Substitutions at the interface of a minibinder designed against MtrA

The target was the DNA-binding response regulator MtrA from Pseudomonadota.

Target sequence: MGDIRRILHVEDDPDIREIALLALSDLGGFDVLQCASGAEAVAHAEGFAPELLLLDVMMPGMSGFETLAALRKIAGLVQTPAIFMTSKDVSSQQHFEIHSTAIGAIQKPFDPVRLPDQLRQIVSDAQGI

Starting minibinder sequence: EDFRRIIEILRKIVEESGDPELARILYYAEQVLEYIENGGSDEKLDEMLRKIIRIVLRKIARQ

In silico complex, binder last:
């Protein structure tokens, strides 16, 4: 019920992607598909069938919000929970968008040791358990 | 030698560089080091820290 395994992670910085993979896959045991852009995520998400979307908000080209909107047009992903990764300075517009479209947010820089547990906790809280 | 000594050396290099991307990556290494020092040794945490240090070194070597 709260056993999310497949995570689609979208992050444009290759070094941050590498650090996140260490946290999520090596430490956290998740099955992670990483994409460098929203466009890449839209192209590959259906075949991966993610159970959780972890999306950086601020990316060149497609923002995390735009990426989520595009992913939600894919029939298998309409209901897939999303968590945004945000800067520490979240505008009121960003705050509203996160709360209306996602189950939570994680502030960057993230804690690489706690990230797996943070994701599990957000998912658990969204499921009421 | 030990992770703390390596991180202190890297911090000086990164501060002198003025590169905010390097500083950001080093911050992740510092977070993992804090867990190791406060929570004791764990092979997964040690390996994670080594890998983040390699990322920092690789970026320093490029510039």
């Amino acid at each position: 019920m709260g056993d999310i395994r497949r995570i689609l992670h979208v992050e444009d910085d290759p070094d941050i992607r590498e650090i996140a993979l260490l946290a999520l896959s090596d430490l956290g045991g998740f099955d992670v598909l990483q994409c460098a852009s929203g466009a890449e995520a839209v192209a590959h998400a259906e075949g991966f069938a993610p159970e959780l979307l972890l999306l950086d908000v601020m990316m060149p080209g497609m923002s995390g919000f735009e990426t989520l909107a595009a992913l939600r047009k894919i029939a298998g992903l309409v209901q897939t929970p999303a968590i945004f990764m945000t800067s520490k300075d979240v505008s009121s517009q960003q705050h509203f968008e996160i709360h209306s479209t996602a189950i939570g947010a994680i502030q960057k820089p993230f804690d690489p040791v706690r990230l797996p547990d943070q994701l599990r906790q957000i998912v658990s809280d969204a499921q009421g358990i | 030698e030990d992770f703390r000594r390596i991180i202190e050396i890297l911090r000086k290099i990164v501060e002198e560089s003025g590169d905010p991307e390097l500083a950001r990556i080093l911050y992740y290494a510092e977070q993992v080091l804090e867990y190791i020092e406060n929570g004791g040794s764990d092979e997964k945490l040690d390996e994670m820290l080594r890998k983040i240090i390699r990322i920092v070194l690789r970026k320093i070597a490029r510039q």

All structures and outcomes were computed rather than measured, with each effect judged by comparing predicted interfaces.

The first variant carried Y27W in helix 2 of the binder, where the tyrosine rested against target P109. It scored above the starting design and became the incumbent, the design on which further substitutions were made. The tryptophan kept the same partner, and its broader ring may have covered the proline more fully.

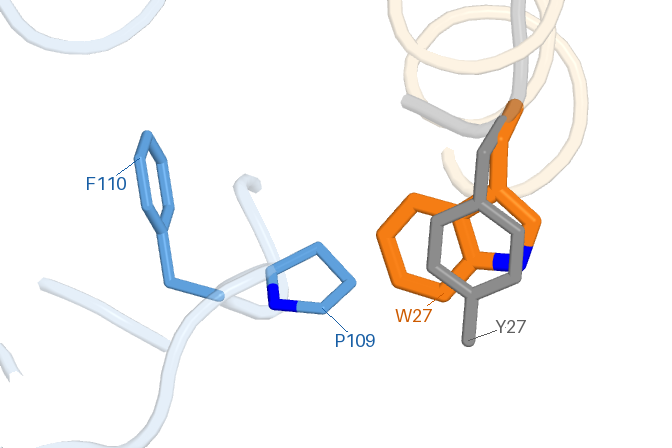
Binder substitution Y27W beside target P109 and F110, with the old side chain in gray, the new one in orange and target residues in blue. Only one of the repeated predictions is pictured each time, with dashes for its possible hydrogen bonds; a bond that most other predictions lack is treated as absent in the text.

In helix 3, R58H replaced an arginine that formed salt bridges with target D15 and E18. The predicted effect was negative, and R58 was retained. The histidine made no lasting contact with the target, probably because it was too short, and too weakly charged at neutral pH, to pair with those carboxylates.

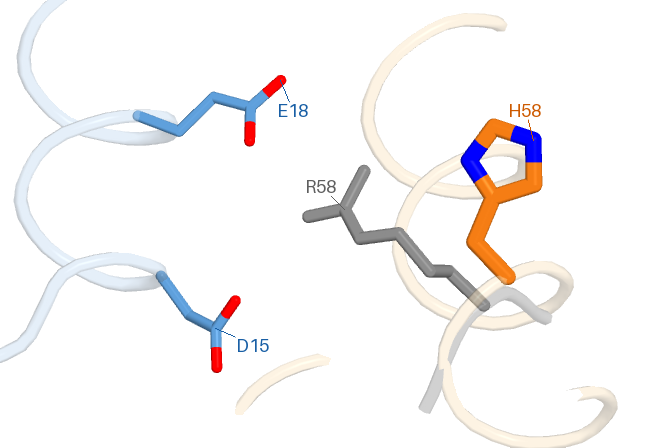
Binder substitution R58H with target D15 and E18.

Y28K changed a helix 2 tyrosine that lay among target I16, I19, P109, F110 and P112. This variant was expected to be a much weaker binder than the incumbent and was discarded. It could not be placed on the target with confidence, so the lysine's contacts were unknown. Exchanging an aromatic ring for a flexible, charged chain in such nonpolar surroundings plausibly removed an anchor of the complex.

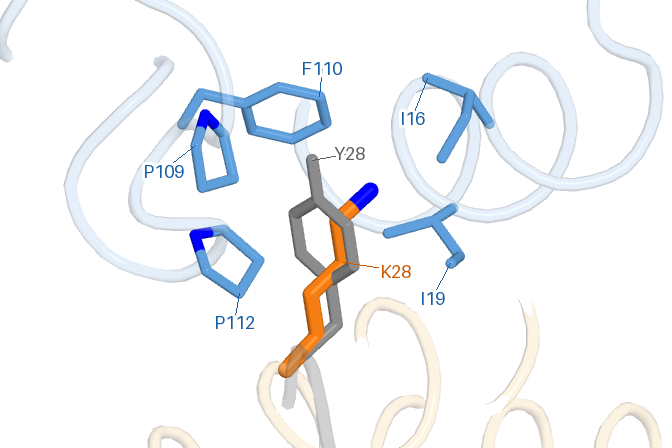
Binder substitution Y28K, overlaid on the earlier design's pose, with target I16, I19, P109, F110 and P112.

The next variant combined Y35Q/M48I. Binder Y35, in helix 2, hydrogen-bonded to target D111 and lay against D111 and V113, while binder M48, in helix 3, touched target L22, A23 and P112. The pair scored far below the incumbent and was not kept. The glutamine touched only V113, the isoleucine met target D26 and L27 in place of the methionine's partners, and binder L45 lost contact with V113. Either the missing hydrogen bond or a poor fit of the branched isoleucine could have been responsible.

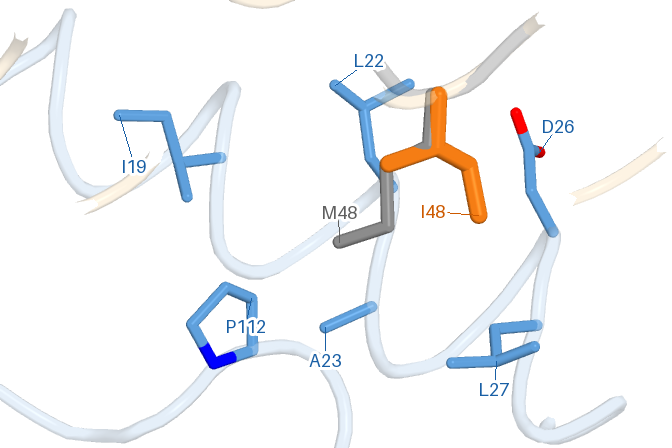
Binder substitution M48I with target I19, L22, A23, D26, L27 and P112.

Near the end of helix 3, K59Q replaced a lysine that lay against target D15 and formed a salt bridge with it. A weaker binder was expected, so the lysine stayed. The glutamine still touched D15 and hydrogen-bonded to it, which suggested that a neutral partner did not make up for the lost charge attraction.

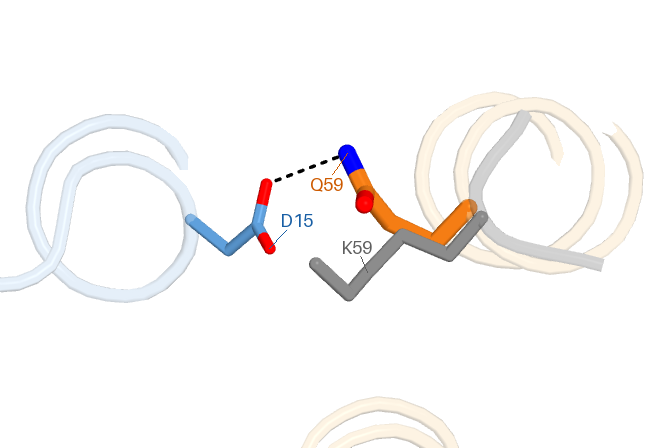
Binder substitution K59Q with target D15.

W27Y/S41A restored tyrosine in place of the tryptophan on target P109 and changed a loop serine that had no stable target contact. The variant scored about level with the incumbent, which kept W27 and S41. The tyrosine again rested on P109, and the alanine stayed clear of the target. The contacts did not explain why reversing the earlier gain cost nothing apparent; S41A may have compensated, or the advantage of tryptophan may not have been robust.

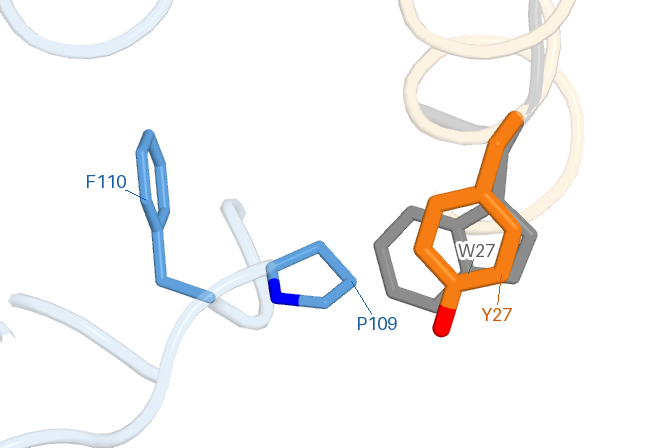
Binder substitution W27Y with target P109 and F110.

E34H/Y35H altered adjacent positions in helix 2. Binder E34 had no persistent target partner, whereas Y35 touched target D111 and V113 and hydrogen-bonded to the aspartate. The predicted effect was positive, and both histidines joined W27 in a new incumbent. Binder H35 preserved the tyrosine's interactions and also reached target R114, while H34 remained out of contact. Elsewhere, binder V32 gained a contact with target V113, and binder M48 with target L27. The smaller ring may have let the helices settle closer without sacrificing the hydrogen bond, although neither substitution was tested alone.

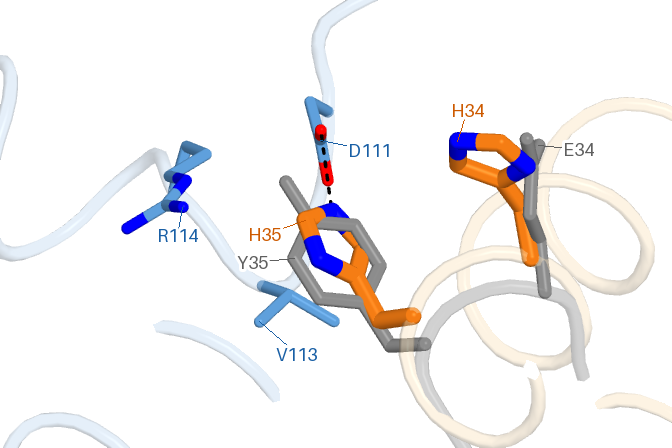
Binder substitutions E34H/Y35H with target D111, V113 and R114.

M48W enlarged the helix 3 methionine, which now lay against target L22, A23 and L27. The variant scored far below the incumbent and was dropped. The tryptophan kept those partners and added target D26 and V113, but contacts shifted around it. Binder V32 lost V113, binder K44 exchanged its contact with L27 for a hydrogen bond to the D26 backbone, and binder I25 moved from target D15 to I19. The rigid ring probably forced a less favorable seating of the binder, despite touching more of the target itself.

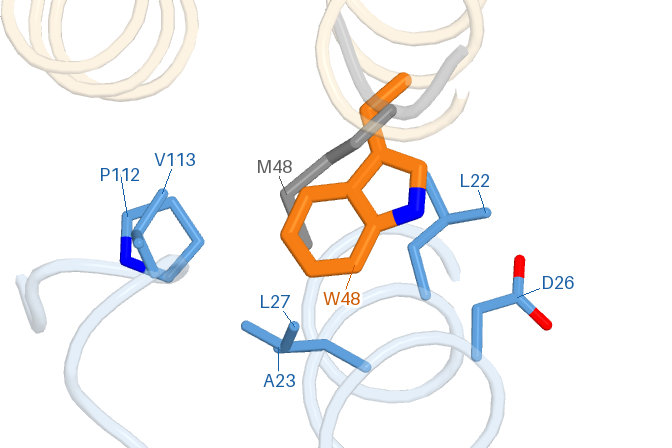
Binder substitution M48W with target L22, A23, D26, L27, P112 and V113.

Both substitutions in L45P/K59M fell in helix 3, where the leucine touched target L27 and V113 and the lysine paired with target D15. Their predicted effect was strongly negative, and neither was adopted. The proline had no consistent target contact, and the methionine lay against D15 without a salt bridge. Proline lacks a backbone amide hydrogen and tends to disturb helices, so a distortion may have compounded the loss of nonpolar contact and charge pairing.

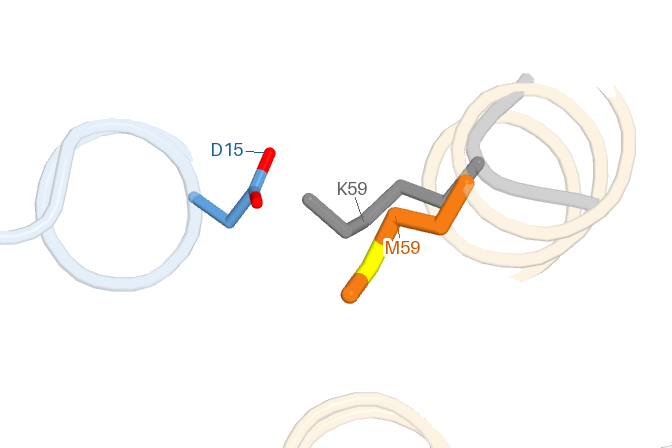
Binder substitution K59M with target D15.

Q31Y introduced an aromatic ring in helix 2, where the glutamine touched target P112. The result was expected to be a weaker binder, and the incumbent stood. The tyrosine reached target F110 and D111 as well as P112, but binder W27 lost a contact with F110 that it made in the incumbent. The two rings, one helical turn apart, may have competed for the same stretch of target loop.

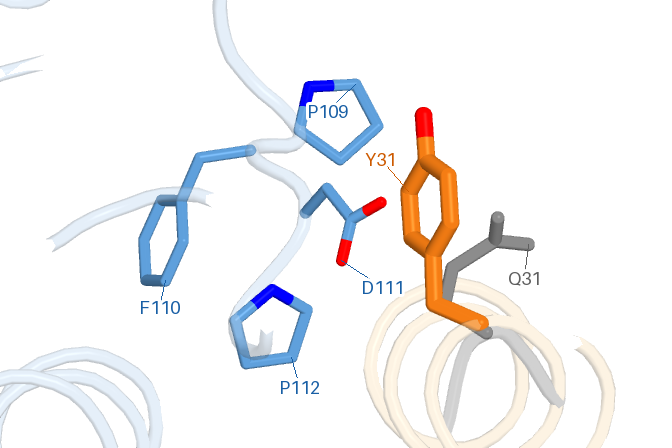
Binder substitution Q31Y with target P109, F110, D111 and P112.

E1P/S41P placed prolines at the binder's N terminus and in a loop, replacing residues that made no regular contact with the target. The predicted effect was neutral, and the incumbent was unchanged. Neither proline engaged the target, and both were presumably tolerated because they lay outside the helices and the interface.

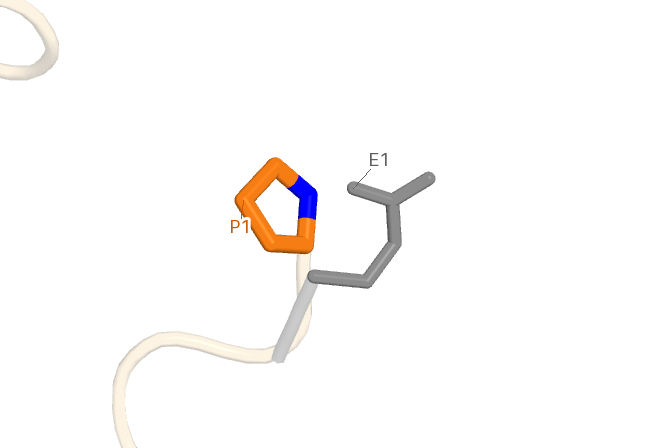
Binder substitution E1P, with no target residue near enough to be drawn.

In I25Y/K51Y, tyrosines replaced a helix 2 isoleucine that touched target D15 and a helix 3 lysine that lay along target L22 and formed a salt bridge with D26. This variant scored far below the incumbent and was set aside. Binder Y25 hydrogen-bonded to target D13 and touched D15 and I16, while binder Y51 touched target E18 and L22. The D26 salt bridge disappeared, as did that between binder R58 and target E18. Lost charge pairing plausibly outweighed the new contacts, though the bulk of either ring could also have contributed.

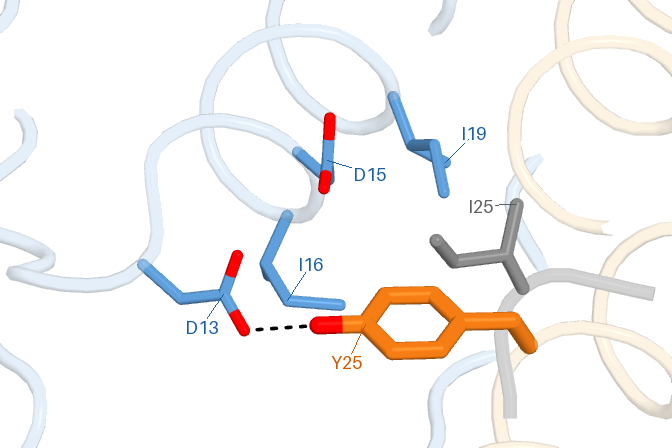
Binder substitution I25Y with target D13, D15, I16 and I19.

V32I/G39D changed a helix 2 valine that touched target V113, together with a glycine at the end of that helix that had no settled target partner. The predicted effect was negative, so both original residues remained. The isoleucine reached target P112 as well as V113, and the aspartate found no partner. In helix 3, binder I52 gained target L22, while binder I55 lost target D15. The added methyl group may have nudged the binder, or aspartate may have suited the helix end less well than glycine; the contacts did not settle the cause.

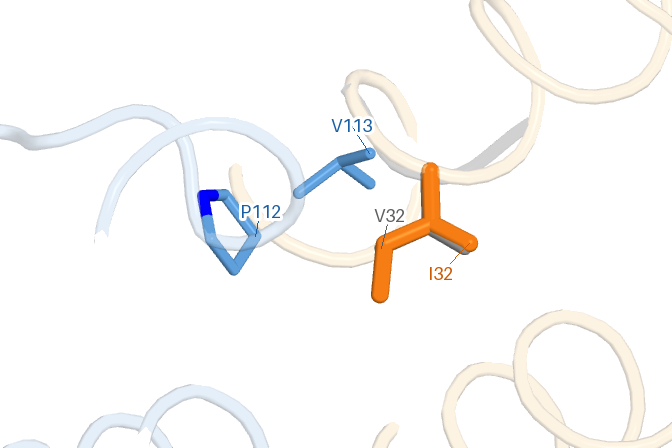
Binder substitution V32I with target P112 and V113.

Y28I/K59H replaced the tyrosine set among target I16, I19, P109, F110 and P112, and the lysine paired with target D15. A much weaker binder was expected, and the variant was not carried forward. The isoleucine retained I19, P109 and P112 but lost I16 and F110, while the histidine offered D15 a hydrogen bond in place of the salt bridge. Binder K44 also lost target L27. A smaller side chain probably could not fill the tyrosine's site, although the lost charge at position 59 may have shared the cost.

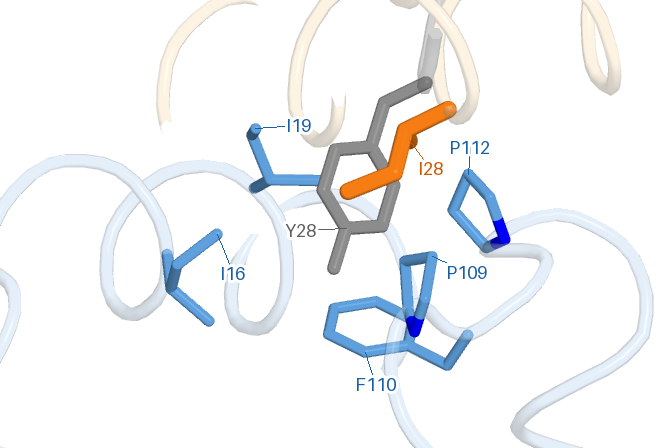
Binder substitution Y28I with target I16, I19, P109, F110 and P112.

I25Y/M48W put aromatic rings where the isoleucine touched target D15 and the methionine touched target L22, A23 and L27. The combination scored far below the incumbent, which stayed in place. The tyrosine hydrogen-bonded to target D13 and touched D13, D15 and I16. The tryptophan kept the methionine's partners and added target P112, V113 and a hydrogen bond to D26. Binder K44 also engaged D26, but both it and binder L45 lost L27, and binder V32 lost V113. As with M48W alone, added bulk appeared to displace neighboring nonpolar contacts, and the part played by I25Y remained unresolved.

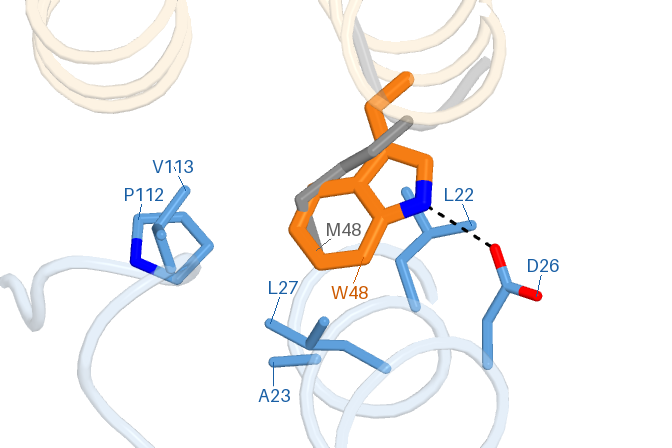
Binder substitution M48W with target L22, A23, D26, L27, P112 and V113.

I55N/K59R altered successive turns of helix 3, where the isoleucine lay against target D15 and E18 and the lysine both touched D15 and paired with its charge. The predicted effect was strongly negative, and the pair was rejected. The asparagine hydrogen-bonded to E18 and the arginine kept a salt bridge to D15, but neither reproduced the earlier close packing. Binder M48 also lost target L27, and binder I52 lost target I19. Since the charge was conserved, the result suggested that even this acidic surface called for a snug fit as well as polar bonds.

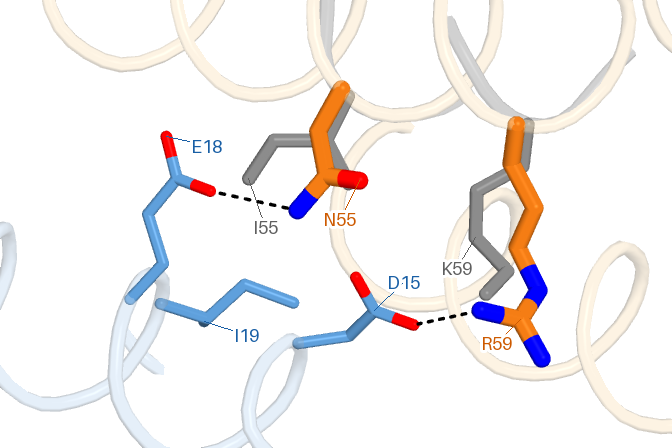
Binder substitutions I55N/K59R with target D15, E18 and I19.

E16A/I55V changed a helix 1 glutamate with no sustained target contact and shortened the isoleucine that rested on target D15 and E18. The variant scored below the incumbent and was not retained. The alanine stayed off the target and the valine kept the isoleucine's partners, so the contacts offered no explanation. Valine may have filled the space less completely, or E16A may have acted through the binder's own fold.

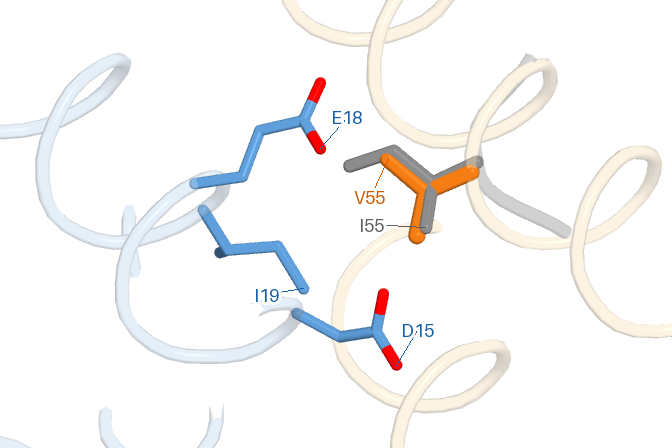
Binder substitution I55V with target D15, E18 and I19.

The best design overall carried Y27W/E34H/Y35H. It was expected to be a much stronger binder than the starting design, and its interface was predicted with confidence.

Final minibinder sequence: EDFRRIIEILRKIVEESGDPELARILWYAEQVLHHIENGGSDEKLDEMLRKIIRIVLRKIARQ

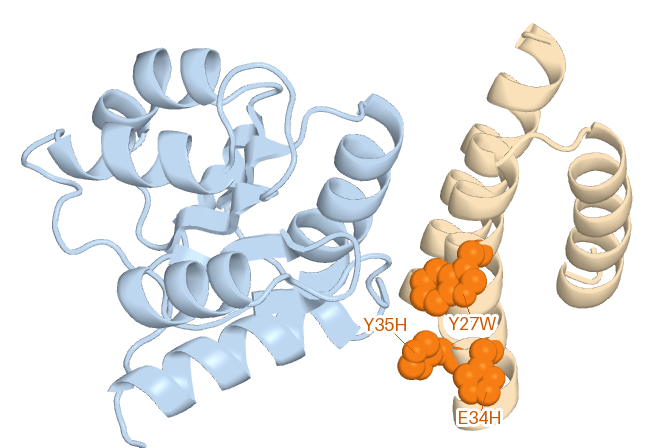
The whole final complex, with the target in pale blue, the binder in pale orange and the side chains changed by Y27W/E34H/Y35H as orange spheres.

Taken together, the predictions favored a binder whose helices 2 and 3 covered the nonpolar surface formed by target I16, I19, L22, A23 and L27 and the loop from P109 to V113. On binder helix 2, they favored tyrosine at position 28, spanning the target's helix and loop, and an aromatic ring at 27 against target P109, with a tentative preference for tryptophan. Position 35 was best served by a ring able to hydrogen-bond to target D111, with histidine preferred when accompanied by H34. Moderately sized nonpolar residues, binder V32, L45, M48, I52 and I55, completed the fit. Long, positively charged side chains at binder positions 51, 58 and 59 matched target D26, E18 and D15, respectively, with the evidence clearest for R58 and K59.

The predictions disfavored removing those charges, replacing the ring at 28, or adding aromatic bulk at 31 or 48. Variants containing tyrosine at 25, isoleucine at 32 or 48, proline at 45, or a smaller or polar residue at 55 also fared poorly, although these appeared only in combinations. A side chain that reached more of MtrA was often no advantage when its neighbors gave up their own contacts.